# Fitting an antibody Fv to a SPOR domain-containing protein

The surface this antibody Fv covers is a patch of β-strands, bordered by helices and loops, on a SPOR domain-containing protein from a Saprospiraceae bacterium. All structures and binding effects here are model predictions, and experiments might show something different.

Target sequence: MDSNTETAVKEYNNNQLAQTMIPVYTIQFKITSDRHEMERELATFRNEYNLKPKWTQKGPYYYLKAGAYRTKLEGYADMKAISTKYPGAFYRRKVKKQLILD

Starting design: VH: QVQLQETGGGLVQPGGSMKISCVTSGFTFSENEMSWVRQSPGKGLEWVAEIDIKIDLSTTYYAPSVKGRFTVSRDDSQNMVYLQMNNLRAEDTGIYYCAQPDINLRVLKYWGQGTTVTVSS VL: DIVLTQTPLTLPVSPGQRATISCRASQSSPSDLLLLLNWYQQKPGQPPKLLVHAFSTLASGVPARFSGSGSGTDFTLTIHPVEPEDFATYYCQQKHRGQWTFGGGTKLEIK

The predicted pose of the binder on its target:
Amino acid sequence: MDSNTETAVKEYNNNQLAQTMIPVYTIQFKITSDRHEMERELATFRNEYNLKPKWTQKGPYYYLKAGAYRTKLEGYADMKAISTKYPGAFYRRKVKKQLILD
Amino acid sequence: QVQLQETGGGLVQPGGSMKISCVTSGFTFSENEMSWVRQSPGKGLEWVAEIDIKIDLSTTYYAPSVKGRFTVSRDDSQNMVYLQMNNLRAEDTGIYYCAQPDINLRVLKYWGQGTTVTVSS
Amino acid sequence: DIVLTQTPLTLPVSPGQRATISCRASQSSPSDLLLLLNWYQQKPGQPPKLLVHAFSTLASGVPARFSGSGSGTDFTLTIHPVEPEDFATYYCQQKHRGQWTFGGGTKLEIK
């Protein structure tokens, strides 16, 4: 299994009937080493895109992300809008714990 | 252990067609995008094409230099990716690698050994 | 539309010395490309091998004598000390708007 891409859980085969882990894409739209810039970008982003942005840190850098999509098509409108201001925006793949409600 | 092996290269005349293949093992092929990259002495490394996974409709992407002439495809049941090359030109000559991208790191993580395509009269 | 310009094209060094290889990304795409520059090593007759990702993070198994750094559009790969097995060609790489772009390469040669 590719360690940097957590793939869709093939639900029945990877879980012991307790939880389903599914792949989602998130849009990474900015990287900065400046915490104040990160905070300003997150606040501005929330106002402009009606999405709650998140960040993660690796070393001295902040990676700004938003949205959760099971396919790239689900994120198409958001990606198109975000890419106007952030032309380097791209989908990152992560694994998200899915709550089984039904 | 990840393995990628290209086959199908050879000599072809300008305007001709050729299909090359890459067989893979050691990873879950159906959950990974695949790319083709070529290398020539005059142009160095040049990305050619990429194909997405099935849940993203196996969408294909091409470098401008090959768009309309090349078609990338995949067969998840055989763990194979293909590149159909039509209307070949001298500048298409090179070593063709298949590679597995890591979409988060935006690197080409694993590469095959390459197959040589020579477009010459 | 990212162009990666590597310098020098050829870098002669002696084993034990420091080698510094530069990659400059074009600024046709503002600001958010800075940190996903990657480096590959290629020896004759072999495919490229990932060496550094995210401009400064060493790939698994890469010795600590390699280091990457960068700011803005300017990135460097440093080898110190250079060992005999390090003589190879080095490429920088980015992915932008669905396209993979490589630098022209720097050949590290024994002096």

Numbering runs sequentially along each chain rather than following an antibody scheme. Binder residues are marked VH or VL, and unmarked residues belong to the target.

In the starting design, VH D52 forms a salt bridge with K72, while VH D56 lies against Y25 and K72. CDR-H3 meets F90, R92 and R93, and VL covers I31, Y61, P87, G88 and F90. Each candidate is built from, and compared with, the best design so far, called the current lead.

## 1. VH I55->L and VH D56->Y

The binder bearing VH I55->L and VH D56->Y is predicted to underperform the current lead by a wide margin. In CDR-H2 of the lead, VH I55 only grazes R70 and T71, but VH D56 hydrogen-bonds to Y25 and the K72 backbone. The candidate has no reliable pose. Replacing a small carboxylate with a bulky ring is the likelier cause, though the edits are not separated.

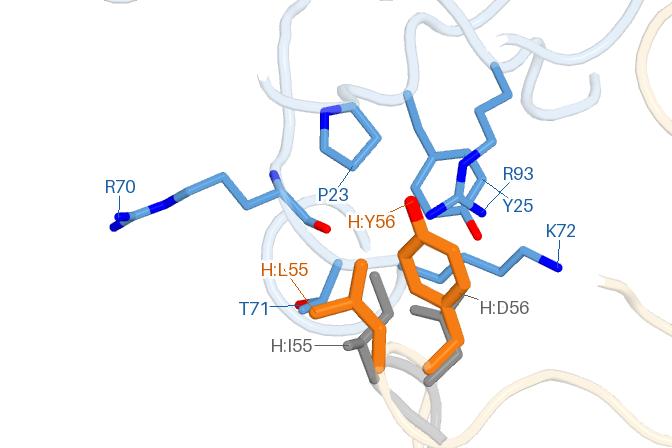
VH I55->L and VH D56->Y near Y25, R70, T71 and K72, superposed on the earlier pose, with old side chains gray, new ones orange and target residues blue. Throughout, dashed lines are the polar contacts of just the one model drawn; a bond that most other predictions lack is treated as absent in the text.

## 2. VH N32->L, VH D56->Y and VL S31->N

Here the binder carries VH N32->L, VH D56->Y and VL S31->N, and is expected to bind far more weakly than the current lead. Neither VH N32 in CDR-H1 nor VL S31 in CDR-L1 has a lasting target contact to lose. The complex again cannot be placed with confidence, so suspicion falls on the edit shared with candidate 1, VH D56->Y.

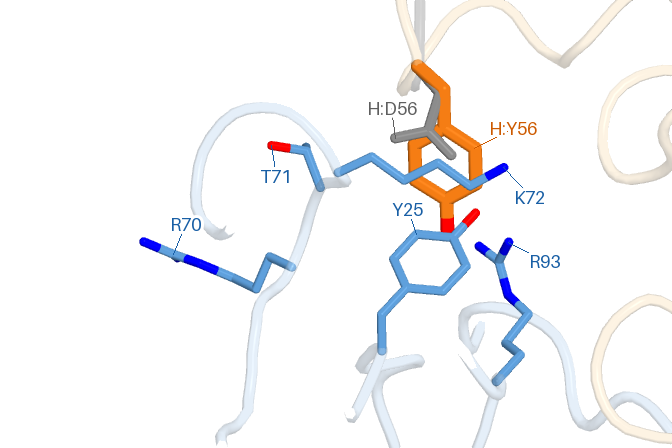
VH D56->Y near Y25, T71 and K72, superposed on the earlier pose.

## 3. VL S31->L

With VL S31->L, binding is expected to increase relative to the current lead. Neither the serine nor the more hydrophobic leucine holds a steady target contact. Instead the pose shifts, bringing VH I55 against M21 and drawing VH I103 off Y25. The local contacts do not explain the gain, which may be indirect. This candidate becomes the lead.

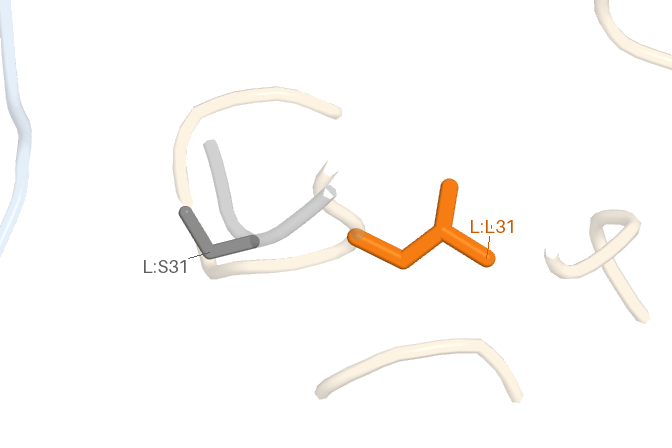
VL S31->L, with the earlier binder superposed on the new pose and no target residue near enough to draw.

## 4. VH D56->P

Due to VH D56->P, the predicted interaction is severely undermined. Proline has no side-chain group to take over the aspartate's hydrogen bonds to Y25 and the K72 backbone, and its ring constrains the loop. No dependable pose emerges. This single edit shows that the position matters, although lost bonding and altered loop shape could both contribute.

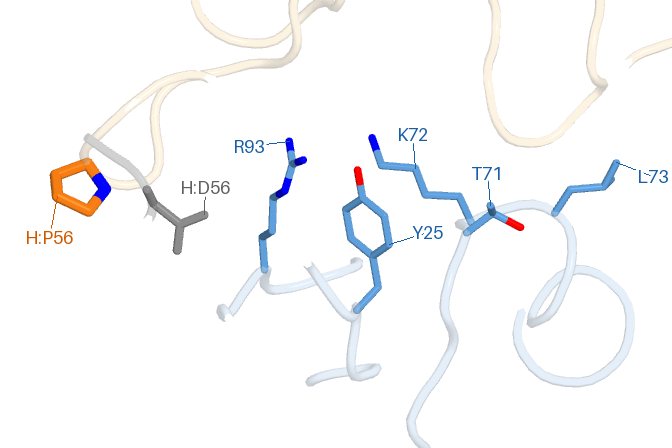
VH D56->P beside Y25, T71, K72 and L73.

## 5. VH D56->T

The binder bearing VH D56->T is predicted to fall far behind the current lead. Threonine is small and polar, yet it too leaves the complex without a trustworthy pose. Bulk and proline's rigidity therefore cannot be the whole story. The site at Y25 and K72 appears to want the charge and hydrogen-bonding geometry of the carboxylate.

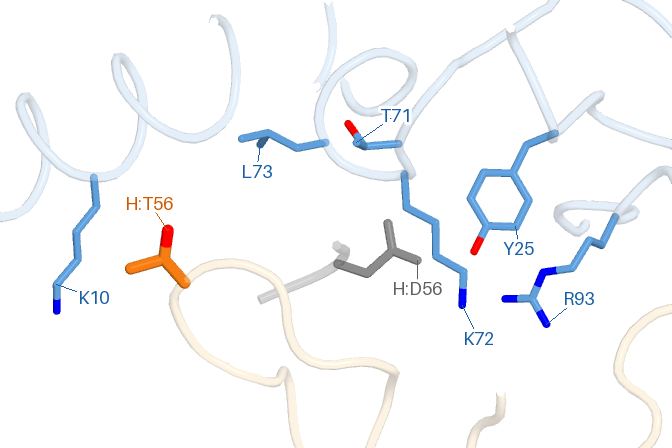
VH D56->T near Y25, K72 and L73, superposed on the earlier pose.

## 6. VH I53->F and VL L34->R

This candidate carries VH I53->F and VL L34->R, and is modelled to bind much less well than the current lead. In the lead, VH I53 brushes Y25 and R93, and VL L34 rests on I31. The new pose is too uncertain to read. A larger ring could crowd CDR-H2, or arginine could be a poor partner for nonpolar I31.

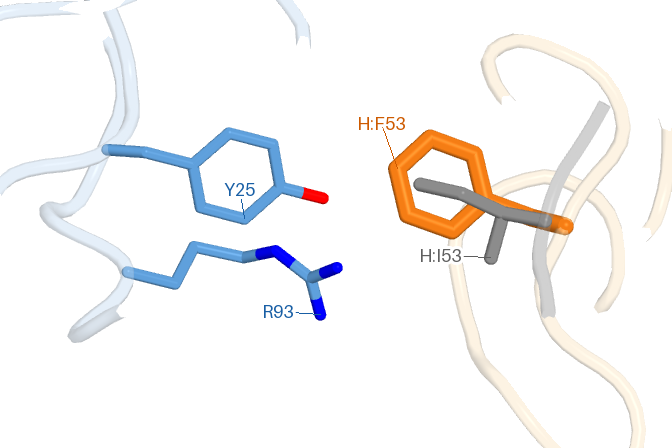
VH I53->F near Y25 and R93, superposed on the earlier pose.

## 7. VH I103->Y, VH N104->D and VL L33->Y

Once VH I103->Y, VH N104->D and VL L33->Y are introduced, binding is expected to drop sharply below that of the current lead. In CDR-H3 of the lead, VH I103 leans on R93, while VH N104 hydrogen-bonds to R92 through its own backbone and also to the R93 backbone. VL L33 has no persistent contact at this stage. Disturbing this close fit is a plausible cause, but without a credible pose no edit can be singled out.

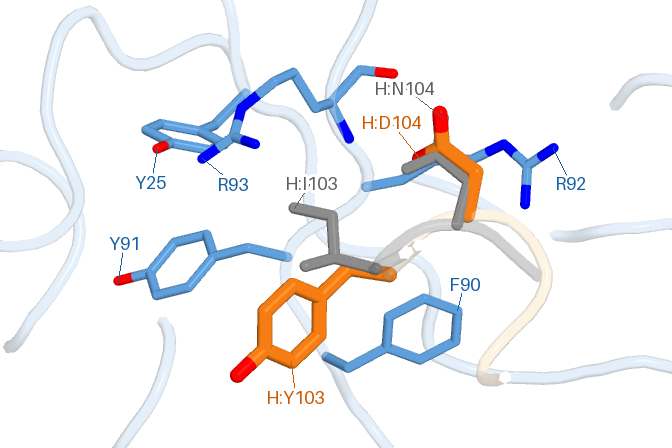
VH I103->Y and VH N104->D near Y25, R92 and R93, superposed on the earlier pose.

## 8. VH I53->A, VH I55->R and VL L33->R

Together, VH I53->A, VH I55->R and VL L33->R greatly weaken the predicted interaction. Alanine trims a side chain near Y25 and R93, and arginine replaces the nonpolar VH I55 that lies on M21. VL L33 has no regular partner. Added positive charge may suit this lysine- and arginine-rich surface poorly, but the model settles on no pose to confirm that.

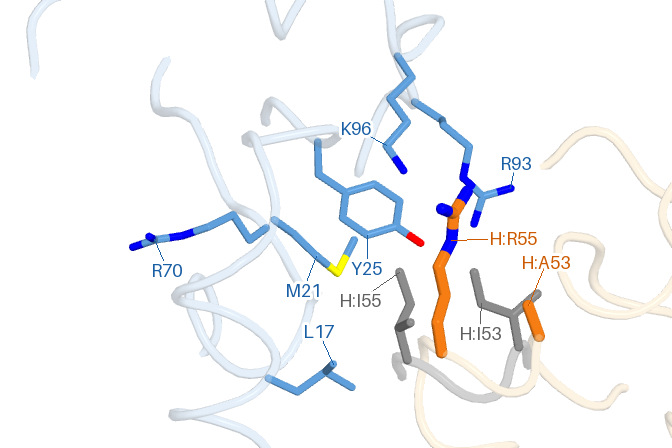
VH I53->A and VH I55->R near M21, Y25, R70 and R93, superposed on the earlier pose.

## 9. VH R106->Q, VL P30->N and VL L35->F

The binder bearing VH R106->Q, VL P30->N and VL L35->F is predicted to outperform the current lead. VL L35 has lost its starting contacts in the lead, whereas VL F35 sits against I31 and Y61, a nonpolar and aromatic pair well suited to a phenyl ring. VH Q106 keeps the arginine's contact with F90, and VL N30 just reaches K30, where the proline had no stable partner.

The pose also shifts, letting VL R97 pack against P87 and form a backbone-to-backbone hydrogen bond with it. The credit cannot be divided, and all three edits pass into the new lead.

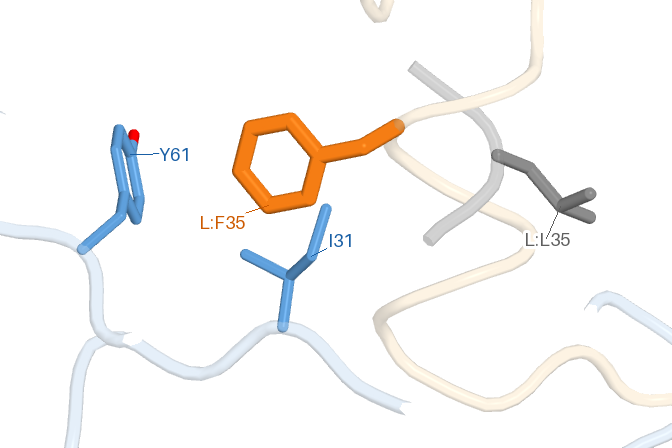
VL L35->F beside I31 and Y61.

## 10. VH L57->G, VH N104->D and VL N30->G

Here the binder carries VH L57->G, VH N104->D and VL N30->G, and is expected to bind less well than the current lead. VH D104 still meets R93 and bonds to its backbone, but loses the asparagine's packing and hydrogen bond with R92. Nearby arginines thus do not guarantee that an acid helps.

VH G57 gives up the leucine's contacts with K10 and N14 and only skims L73, while VL G30 lets go of K30. VL L31 gains Y61 as the pose moves. Any of the losses could contribute, and the lead is unchanged.

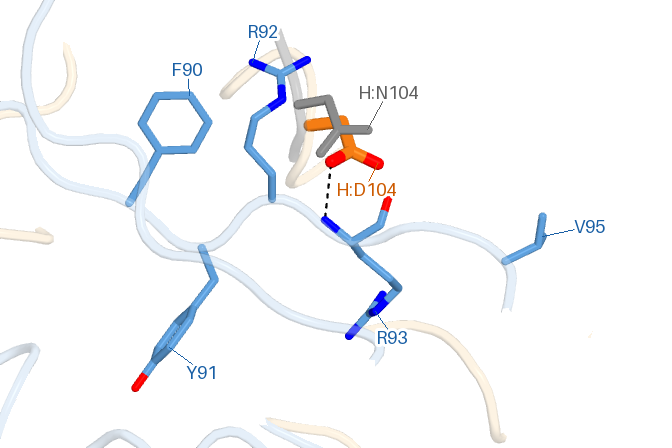
VH N104->D near F90, Y91, R92 and R93.

## 11. VH D56->W and VL L31->Q

With VH D56->W and VL L31->Q, binding is expected to decrease greatly relative to the current lead. Tryptophan removes the carboxylate at Y25 and K72. Glutamine replaces a leucine that by now nestles against I31 and T32. No convincing pose results, and the earlier candidates suggest that losing VH D56 could suffice.

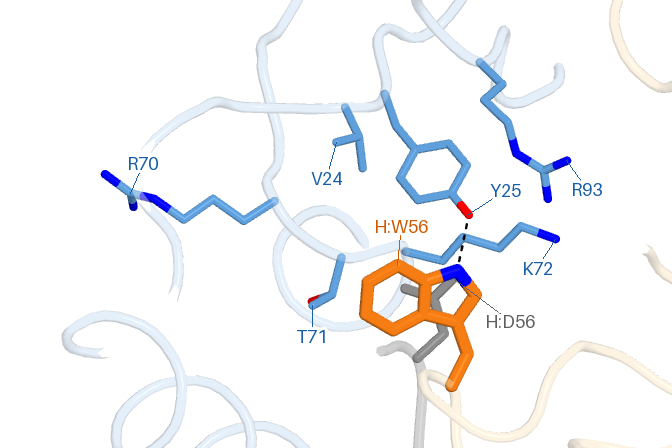
VH D56->W near Y25, T71, K72 and R93.

## 12. VH Q106->K

Due to VH Q106->K, the predicted interaction is strongly undermined. Lysine still lies on F90, but the pose shifts. VH E33 loses a salt bridge with K72, VH I55 leaves M21, and VL H96 leaves P87. Earlier leads had arginine here, so positive charge alone is an incomplete explanation. The damage seems to come through the binder's overall seating.

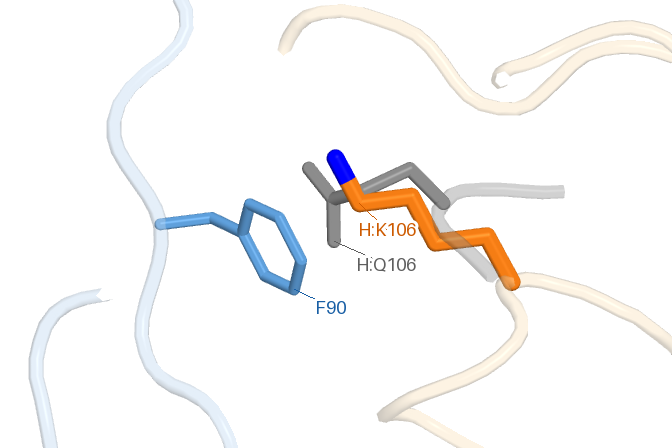
VH Q106->K beside F90.

## 13. VH D56->T and VL L31->F

The binder bearing VH D56->T and VL L31->F is predicted to perform far below the current lead. VH T56 touches T71 and K72 but makes none of the aspartate's hydrogen bonds. VL F31 keeps I31 and T32 and adds Y61, while VH I55 leaves M21 and VL R97 loses its bond to P87. The extra aromatic contact apparently cannot offset these losses.

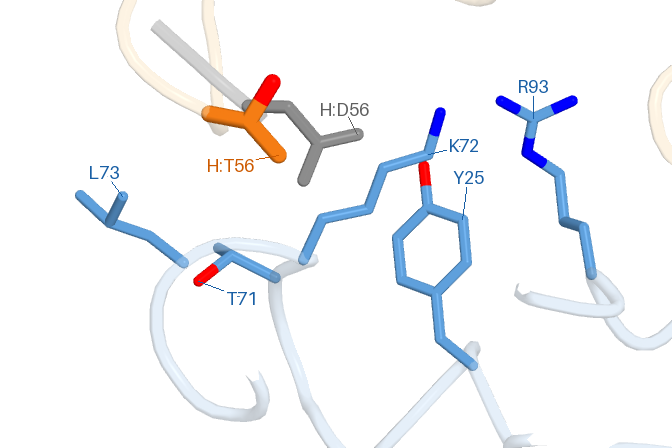
VH D56->T beside Y25, T71, K72 and L73.

## 14. VH I55->Y and VH D56->M

This candidate carries VH I55->Y and VH D56->M, and is modelled to bind much more weakly than the current lead. VH Y55 retains T71 but loses M21, and VH M56 lies on L73 instead of bonding to Y25 and K72. In the shifted pose, the VH E31 backbone gains a hydrogen bond to R93. Nonpolar packing seems a poor substitute for the aspartate's polar fit.

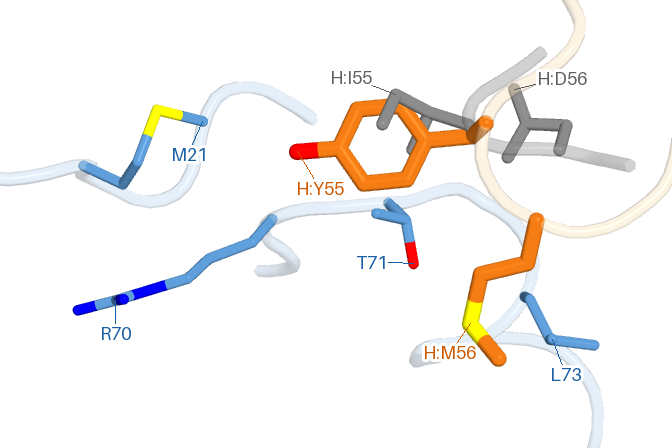
VH I55->Y and VH D56->M near M21, T71 and L73, with the earlier binder superposed on the new pose.

## 15. VL D32->T

Once VL D32->T is introduced, binding is expected to stay about level with the current lead. The aspartate rests on K30, whereas threonine hydrogen-bonds to the I31 backbone and touches G88. VL L31 gains Y61, but VL R97 loses its bond to P87. Gains and losses appear to balance, and the edit is not kept.

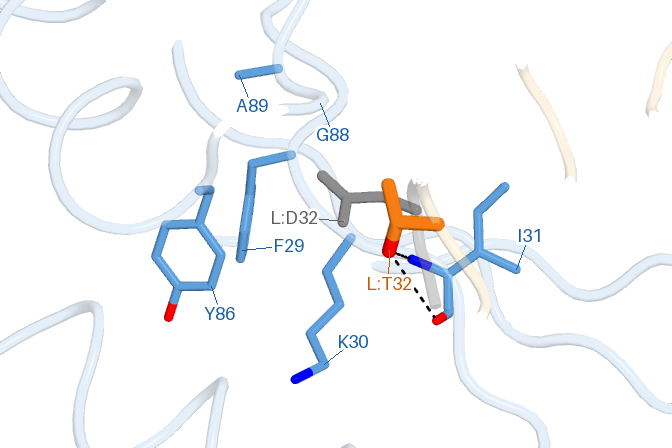
VL D32->T near K30, I31 and G88.

## 16. VH L57->G and VL H96->Q

Through VH L57->G and VL H96->Q, the predicted interaction is reinforced. Glycine again trades K10 and N14 for a glancing contact with L73, and VL Q96 in CDR-L3 stays on P87 as the histidine did. The pose shifts so that VL L31 reaches Y61, VL D32 meets I31 and VL R97 bonds to the T84 backbone, although VH I55 leaves M21.

The gain may come from this reseating, and neither edit can claim it alone. The result does suggest that VH L57->G need not have caused the decline in candidate 10. Both edits are kept.

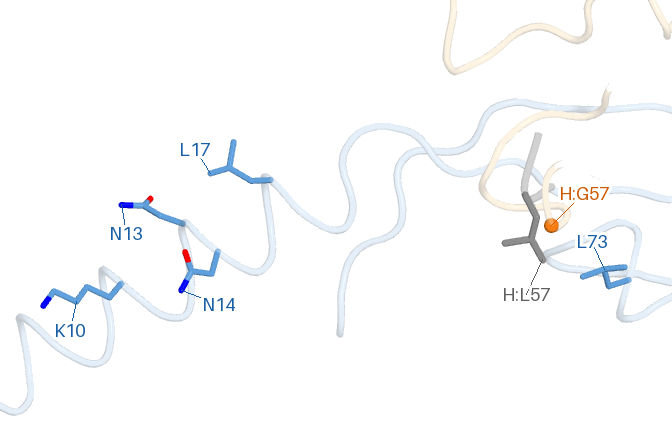
VH L57->G near K10, N14 and L73.

## The final design

Candidate 16 is the best overall, with a confidently modelled interface and far better predicted binding than the start. It carries VH L57->G, VH R106->Q, VL P30->N, VL S31->L, VL L35->F and VL H96->Q.

Final design: VH: QVQLQETGGGLVQPGGSMKISCVTSGFTFSENEMSWVRQSPGKGLEWVAEIDIKIDGSTTYYAPSVKGRFTVSRDDSQNMVYLQMNNLRAEDTGIYYCAQPDINLQVLKYWGQGTTVTVSS VL: DIVLTQTPLTLPVSPGQRATISCRASQSSNLDLLFLLNWYQQKPGQPPKLLVHAFSTLASGVPARFSGSGSGTDFTLTIHPVEPEDFATYYCQQKQRGQWTFGGGTKLEIK

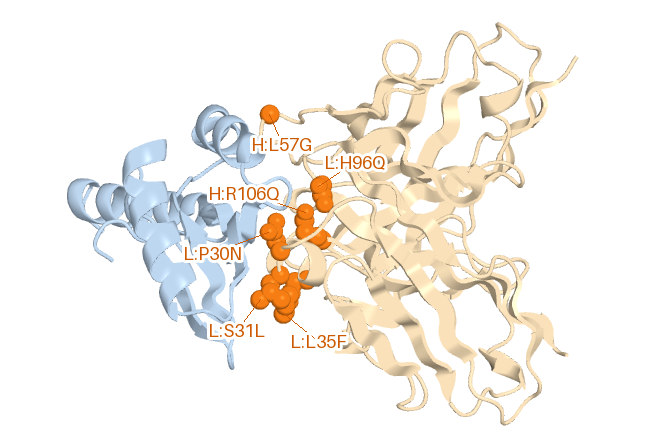
The whole final complex, with the target pale blue, the binder pale orange and side chains that differ from the start as orange spheres.

## What this target wants from a binder

On the VH side, the predictions favor a precise polar fit. They point most clearly to aspartate at VH 56, bonding to Y25 and the K72 backbone. The acidic VH D52 and VH E33 pair with K72, and VH E33 also with R93. VH I103 and VH N104 cover R92 and R93, with VH Q106 against F90.

On the VL side, they favor hydrophobic side chains, with VL L31 and VL F35 over I31 and Y61, and VL L36 over G88 and F90. VL Q96 and VL R97 lie against P87, and the arginine bonds to the target backbone at S83, T84 and P87. VL 32 accepts either aspartate or threonine.

The predictions argue against replacing VH D56, since every candidate that does so fares far worse, and against lysine at VH 106. Aspartate at VH 104, arginine at VH 55 or VL 34, and aromatic rings at VH 53, 55 or 103 also look unfavorable, though each is tested only alongside other edits.